# Changing a nanobody's interface with a cupin protein

The target was a cupin type-2 domain-containing protein from Bacteroidota. Its site combined strands bearing hydrophobic and charged side chains with neighbouring loops rich in acidic residues.

Target sequence: MKNTAKELQSIPIESTDINTIREVYNFTRTIEGKELSSFNLIRFIVNPDSLSDLDRHEAKEYWYFAKGNGLLYINGNEVQAKEGEVYFFDSLVTHQVKNLSHETNLEILSIWW

Starting nanobody: DVQLVESGGGLVQPGGSLRLSCAASGRTSSFYAVGWFRQAPGKAREFVVAINWNGDTEDAVSLEGRFTISRDNAKNTVYLQINSLRPEDTAVYYCASTSSFKSIDVSLEENYIYWGQGTLVTVSS

The predicted pose of the binder on its target:
Amino acid sequence: MKNTAKELQSIPIESTDINTIREVYNFTRTIEGKELSSFNLIRFIVNPDSLSDLDRHEAKEYWYFAKGNGLLYINGNEVQAKEGEVYFFDSLVTHQVKNLSHETNLEILSIWW
Amino acid sequence: DVQLVESGGGLVQPGGSLRLSCAASGRTSSFYAVGWFRQAPGKAREFVVAINWNGDTEDAVSLEGRFTISRDNAKNTVYLQINSLRPEDTAVYYCASTSSFKSIDVSLEENYIYWGQGTLVTVSS
């Protein structure tokens, strides 16, 4: 079975204090003449002692904690998020994370659609 | 984390024009899409026009192109030019910003996290 990927795109990454690097990938696949639903992939970093931007949007999103731990706020409620865990944010659920480490980056892989 | 301040409101005669400004400060890395909304006395707040960080715009069809939005990313400022003003345009005008490019429907008020305090536009003879 072959999947056809469309051209990967990136968006400008601007960091003023907290999020250093974002990479955005858009994937569209066609199997047997039918186009599968697309999704986007972002990798981002939260610096030590830093708080990510507060976010809320209609797109649905998963966060995979690829490296490090954080204090995750979901609609303002605190959750201790650990490396290897996955969290789901349904449409318009606010989300934000604090990197509690003083020395190492928190790295999150996000999938959203 | 973003503070928005509107300015430029005032009293104007029908047929006149006004230019509103929305200046952002703070974590301006979250200043992605900017929308203008308005609320007339006794009415629900309604979408007017929005501009994405890349310059693409969307306006409410009912406003017949009288509202033009532009942005100056170097100054973190968005402008709203209102032409051919009518008495029904009298409202408090609010500037608002989304936090990310993941907000697909820029006309949807719920996608806007940051809001200014509003500036009053009064159109009367």

All structures here were predicted, and every outcome came from a computed assessment of the interface rather than a measurement. Numbering is sequential along each chain, with no antibody scheme, and residues belong to the nanobody unless assigned to the target. "The parent" means the best design at the time.

## Mutant 1

In CDR3, lysine 102 was changed to proline and glutamate 110 to serine. Lys102 had formed a salt bridge with target Glu61, while Glu110 had touched target Arg56 and Leu92. The mutant ranked higher and became the parent.

The pose shifted and the bridge disappeared, but Ser110 hydrogen-bonded to target Glu58. Replacing an acid near that carboxylate may have outweighed the loss.

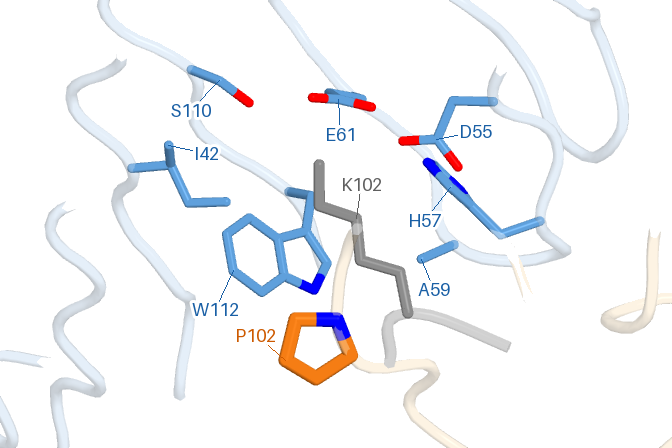
Lysine 102 to proline near target Glu61 and Trp112, with the old side chain gray, the new one orange and target residues blue. Only one of the repeated predictions is pictured each time, with dashes for its possible hydrogen bonds; the description keeps to bonds found in a majority of the models.

## Mutant 2

Arginine 27 to asparagine in CDR1 accompanied serine 99 to valine in CDR3. Arg27 had bonded to target Asp53 and the Leu51 backbone, and Ser99 to target Asp55. The predicted loss was large.

No reliable pose emerged, perhaps because both polar attachments were disturbed at once.

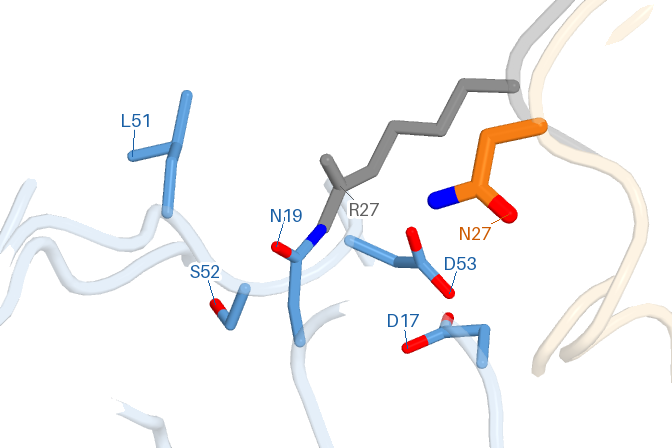
Arginine 27 to asparagine, overlaid on the parent's pose near target Leu51 and Asp53.

## Mutant 3

Phenylalanine 31 to tryptophan in CDR1 was paired with serine 99 to asparagine. Phe31 had grazed target Ile13, Glu14 and Thr16, while Ser99 had bonded to target Asp55. This design ranked lower.

Trp31 rested against target Arg22, and Asn99 contacted target Asp53 and Leu54. Those contacts may not have compensated for the lost bond.

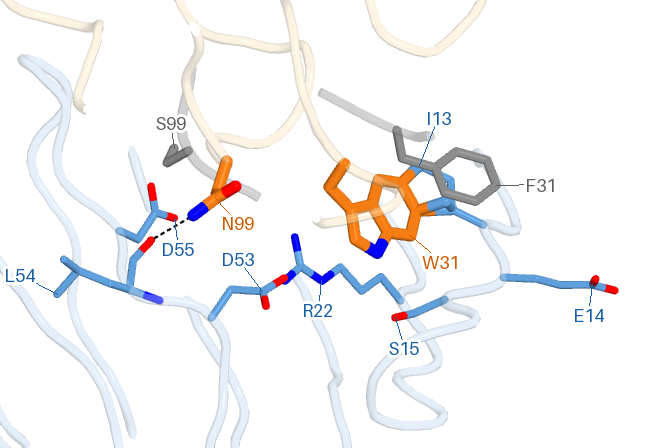
Phenylalanine 31 to tryptophan and serine 99 to asparagine, with target Arg22, Asp53 and Asp55.

## Mutant 4

Arginine 27 and CDR3's phenylalanine 101 were both changed to tryptophan. The arginine had bonded to target Leu51 and Asp53, and the phenylalanine had lain against target Ile42. The predicted effect was negative.

Trp101 reached more of the target, including Arg22 and Trp112, but Trp27 found no lasting partner. Losing the arginine's salt bridge was one plausible cost.

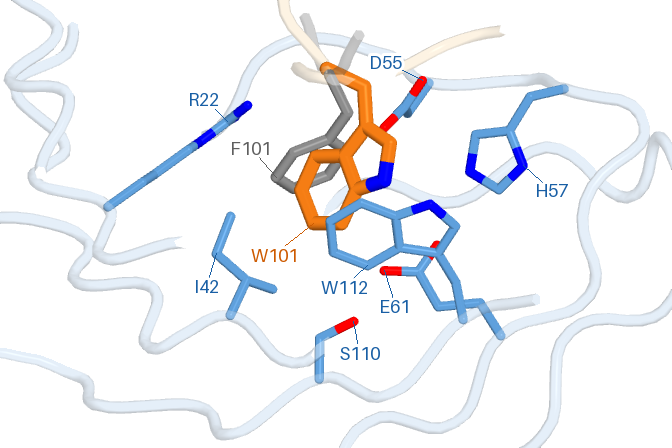
Phenylalanine 101 to tryptophan among target Arg22, Ile42 and Trp112.

## Mutant 5

Phenylalanine 31 to leucine came with serine 110 to tyrosine. Phe31 had only brushed the target, whereas Ser110 had engaged target Arg56, Glu58 and Leu92. The pair was predicted to be deleterious.

The nanobody could not be placed with confidence, so crowding by the tyrosine remained a guess.

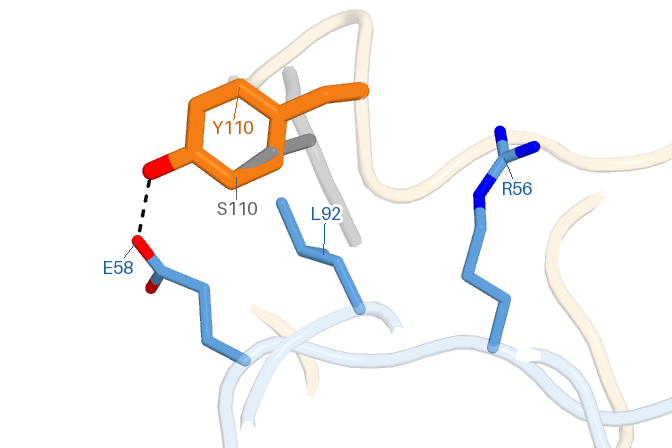
Serine 110 to tyrosine beside target Arg56, Glu58 and Leu92.

## Mutant 6

Two CDR3 changes were made, leucine 108 to histidine and isoleucine 113 to leucine. Leu108 had scarcely reached target Glu58, and Ile113 had lain along target Leu54, Asp55 and Arg56. A predicted gain made this the parent.

In a shifted pose, His108 hydrogen-bonded to target Glu58, Leu113 stayed against target Leu54 and Arg56, and Ser100 replaced Ser99 in bonding to target Asp55. Histidine plausibly suited the acid better than leucine had, though neither change was tested alone.

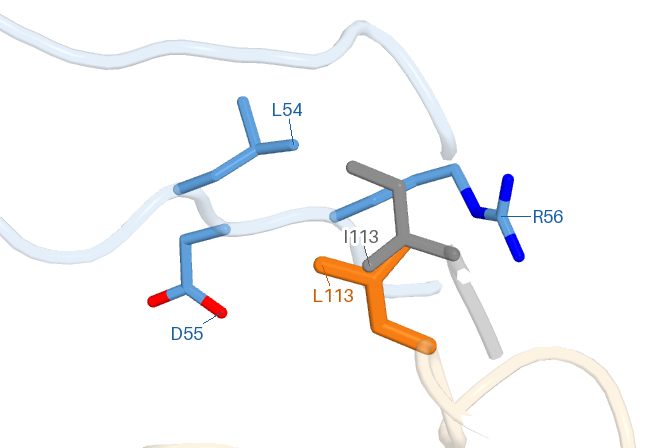
Isoleucine 113 to leucine alongside target Leu54, Asp55 and Arg56.

## Mutant 7

Phenylalanine 31 was changed to tryptophan and proline 102 back to lysine. Neither had kept steady contact in the parent. The mutant ranked higher, and both changes were carried forward.

The pose moved, and Lys102 again paired with target Glu61 while lying against target His57 and Trp112. Ser99 also regained its bond to target Asp55. Since Trp31 made no consistent contact, lysine seemed the likelier contributor, suggesting that mutant 1 had advanced despite its removal.

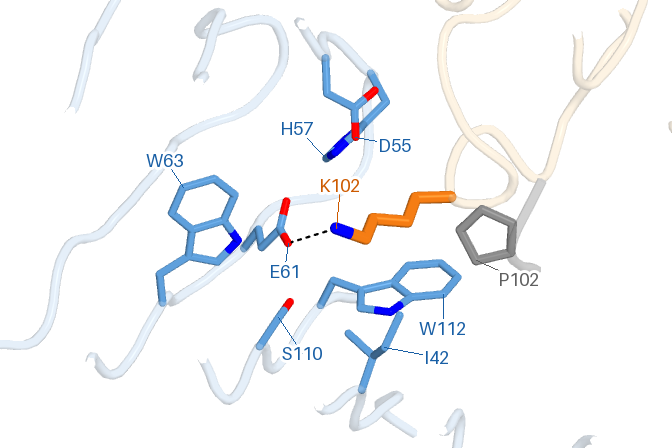
Proline 102 to lysine near target His57, Glu61 and Trp112.

## Mutant 8

Serine 99 to glutamine was combined with histidine 108 to tyrosine. Ser99 had hydrogen-bonded to target Asp55 and Arg56, and His108 to target Glu58. The result ranked far lower.

In the altered pose, Gln99 leaned on target Asp53 and Tyr108 on target Glu58, neither forming a hydrogen bond. Ser110 lost target Glu58 too, so the added bulk may have displaced CDR3.

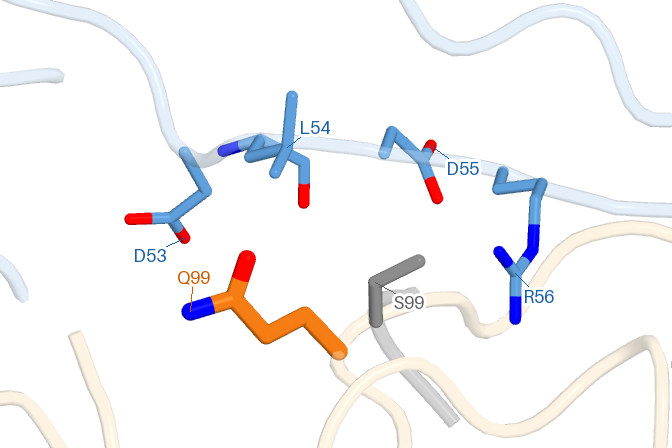
Serine 99 to glutamine beside target Asp53 through Arg56.

## Mutant 9

Histidine 108 to glutamine accompanied tyrosine 112 to aspartate, also in CDR3. His108 had bonded to target Glu58, and the Tyr112 backbone to target Arg56. The predicted effect was strongly negative.

There was no dependable pose to explain it, although extra negative charge could have been unfavorable near this acidic loop.

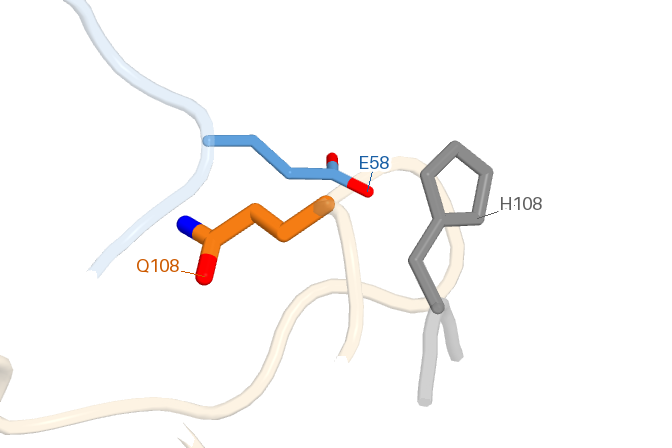
Histidine 108 to glutamine, overlaid on the parent's pose beside target Glu58.

## Mutant 10

Phenylalanine 101 was changed to tryptophan and tyrosine 112 to isoleucine. Phe101 had nestled among target Arg22, Val24, Ile42 and Trp112, while Tyr112 had made its backbone bond to target Arg56. A large predicted loss followed.

Both replacements kept those contacts. Asn111 lost a hydrogen bond to target Glu58, but the contacts hardly explained so steep a drop.

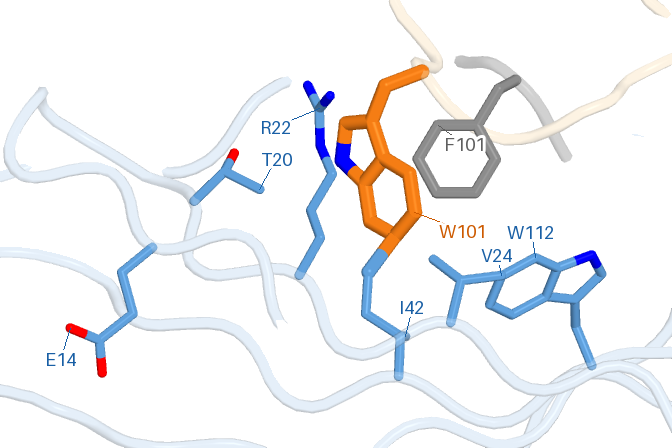
Phenylalanine 101 to tryptophan with target Arg22, Val24, Ile42 and Trp112.

## Mutant 11

Serine 99 to lysine came with phenylalanine 101 to tyrosine. Ser99 had bonded to target Asp55 and Arg56, and Phe101 had sat against the target's strands. This combination was predicted to be highly deleterious.

Lys99 formed a salt bridge with target Asp53, but the pose shifted and Tyr101 exchanged target Arg22 and Val24 for Ile11. Charge pairing apparently could not offset a poorer fit.

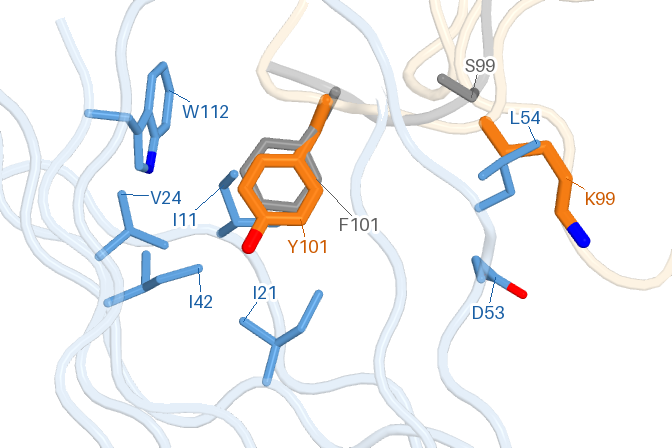
Phenylalanine 101 to tyrosine and serine 99 to lysine, with target Ile11, Ile42, Asp53 and Trp112.

## Mutant 12

Tyrosine 32 to phenylalanine in CDR1 was paired with serine 99 to lysine. Tyr32 had hydrogen-bonded to target Arg22, and Ser99 to target Asp55 and Arg56. The mutant ranked much lower.

Phe32 made no stable contact, and Lys99 again bridged to target Asp53. Both Lys99 mutants lost the bond between Arg27 and target Leu51, hinting that the long side chain disturbed its surroundings.

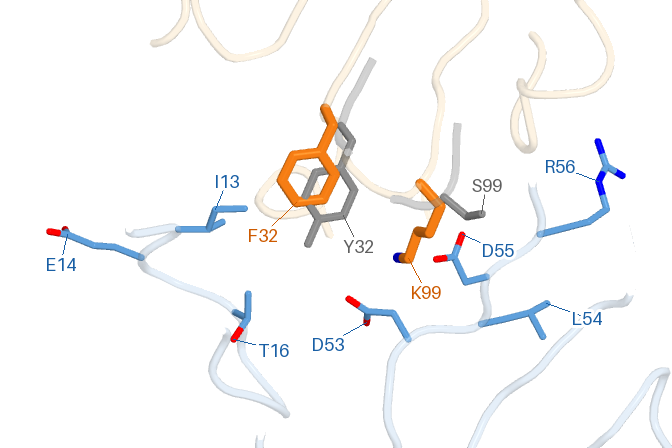
Serine 99 to lysine and tyrosine 32 to phenylalanine, with target Asp53 through Arg56.

## Mutant 13

Serine 29 in CDR1 was changed to valine and serine 110 back to glutamate. Ser29 had skimmed target Asp53, while Ser110 had bonded to target Glu58. The outcome was a predicted loss.

Val29 had no steady partner, and Arg27 lost its bonds. Glu110 sat close to target Glu58, suggesting charge repulsion consistent with mutant 1.

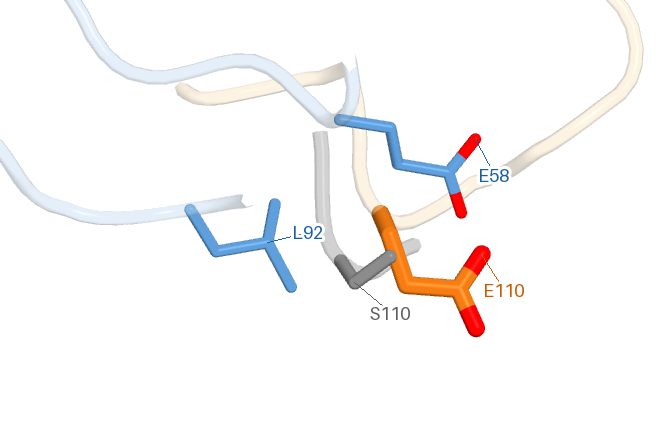
Serine 110 to glutamate near target Glu58 and Leu92.

## Mutant 14

Serine 99 to glycine accompanied serine 103 to alanine in CDR3. Ser99 had bonded to target Asp55 and Arg56, and Ser103 had lightly touched target Arg56 and His57. The pair was predicted to be beneficial and was kept.

Neither new residue made much contact, but Phe101 reached target Ile11, and Ile104 settled against target Ala59 and Trp113. Smaller side chains may have let the loop seat better. That would fit the losses with larger residues at 99, and suggests that room mattered more there than hydrogen bonding.

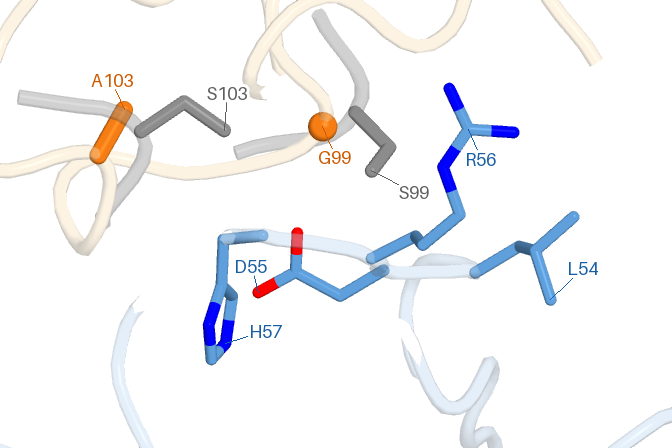
Serine 99 to glycine and serine 103 to alanine, along target Leu54 through His57.

## Mutant 15

In CDR3, serine 100 was changed to tyrosine and leucine 113 to aspartate. Ser100 had hydrogen-bonded to target Asp55, and Leu113 had covered target Leu54 through Arg56. This ranked far lower than the parent.

No convincing pose was found. Crowding at 100 or an acid near target Asp55 could have been responsible.

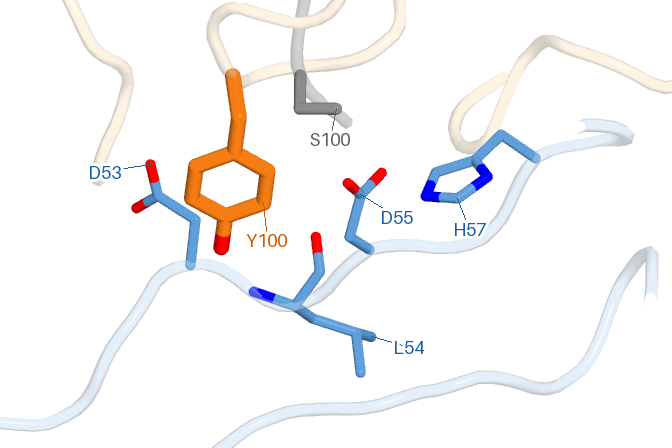
Serine 100 to tyrosine, overlaid on the parent's pose near target Asp53 and Asp55.

## Mutant 16

Histidine 108 to lysine was combined with serine 110 to alanine. Both old residues had hydrogen-bonded to target Glu58. The predicted effect was negative.

The replacements still touched that glutamate without bonding to it, and Asn111 lost a bond there too. New contacts from Trp31 to target Pro12 and Ile13 apparently did not make up for this polar network.

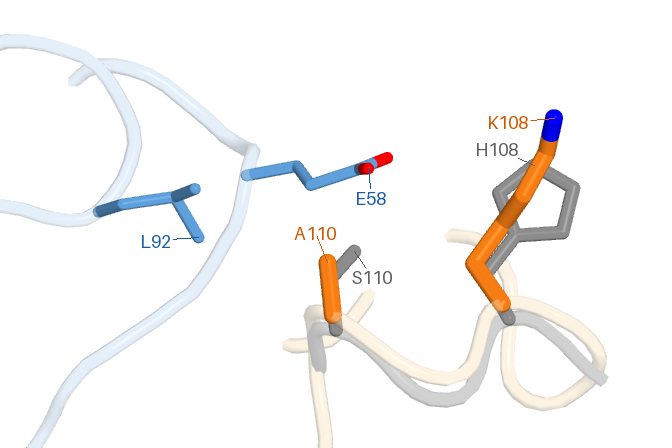
Serine 110 to alanine and histidine 108 to lysine, with target Glu58 and Leu92.

## Mutant 17

Serine 100 to proline came with isoleucine 104 to phenylalanine in CDR3. Ser100 had bonded to target Asp55, and Ile104 had touched target Ala59, Trp112 and Trp113. The mutant ranked lower.

Pro100 rested on target Asp53 and Asp55 without a hydrogen bond, and Phe104 lost target Trp113. Either loss may have outweighed a new salt bridge from Lys102 to target Asp55.

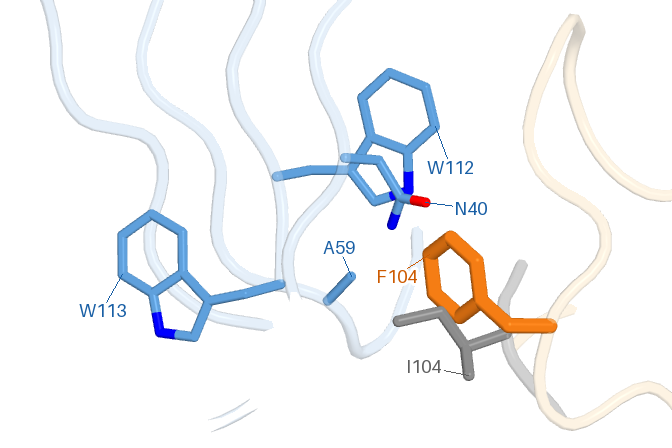
Isoleucine 104 to phenylalanine near target Ala59, Trp112 and Trp113.

## What the target wants from a binder

Mutant 14 was the best design overall and ranked far higher than the start, with moderate confidence in its predicted interface. It differed from the start by Trp31, Gly99, Ala103, His108, Ser110 and Leu113.

Final nanobody: DVQLVESGGGLVQPGGSLRLSCAASGRTSSWYAVGWFRQAPGKAREFVVAINWNGDTEDAVSLEGRFTISRDNAKNTVYLQINSLRPEDTAVYYCASTGSFKAIDVSHESNYLYWGQGTLVTVSS

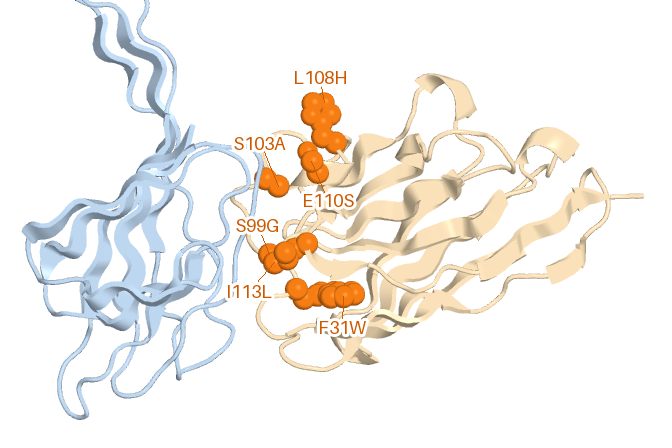
The final complex, with the target pale blue, the nanobody pale orange and side chains that differ from the start as orange spheres.

CDR3 carried most of the modelled interface, though paired changes left each residue's contribution an inference. Against the strands, the predictions favored phenylalanine at 101, isoleucine at 104 and lysine at 102 to pair with target Glu61. Along the acidic loop, they favored hydrogen-bond donors: Ser100 for target Asp55, and His108, Ser110 and Asn111 for target Glu58. Hydrophobic Leu113 lay on that loop, Arg27 and Tyr32 held target Asp53, and Trp53 of CDR2 covered target Gln9, Ile11 and Pro12.

The predictions also favored a very small residue at 99. They disfavored designs with larger rings at 101, acids at 110, 112 or 113, a replacement for Arg27, or fewer hydrogen bonds around target Glu58.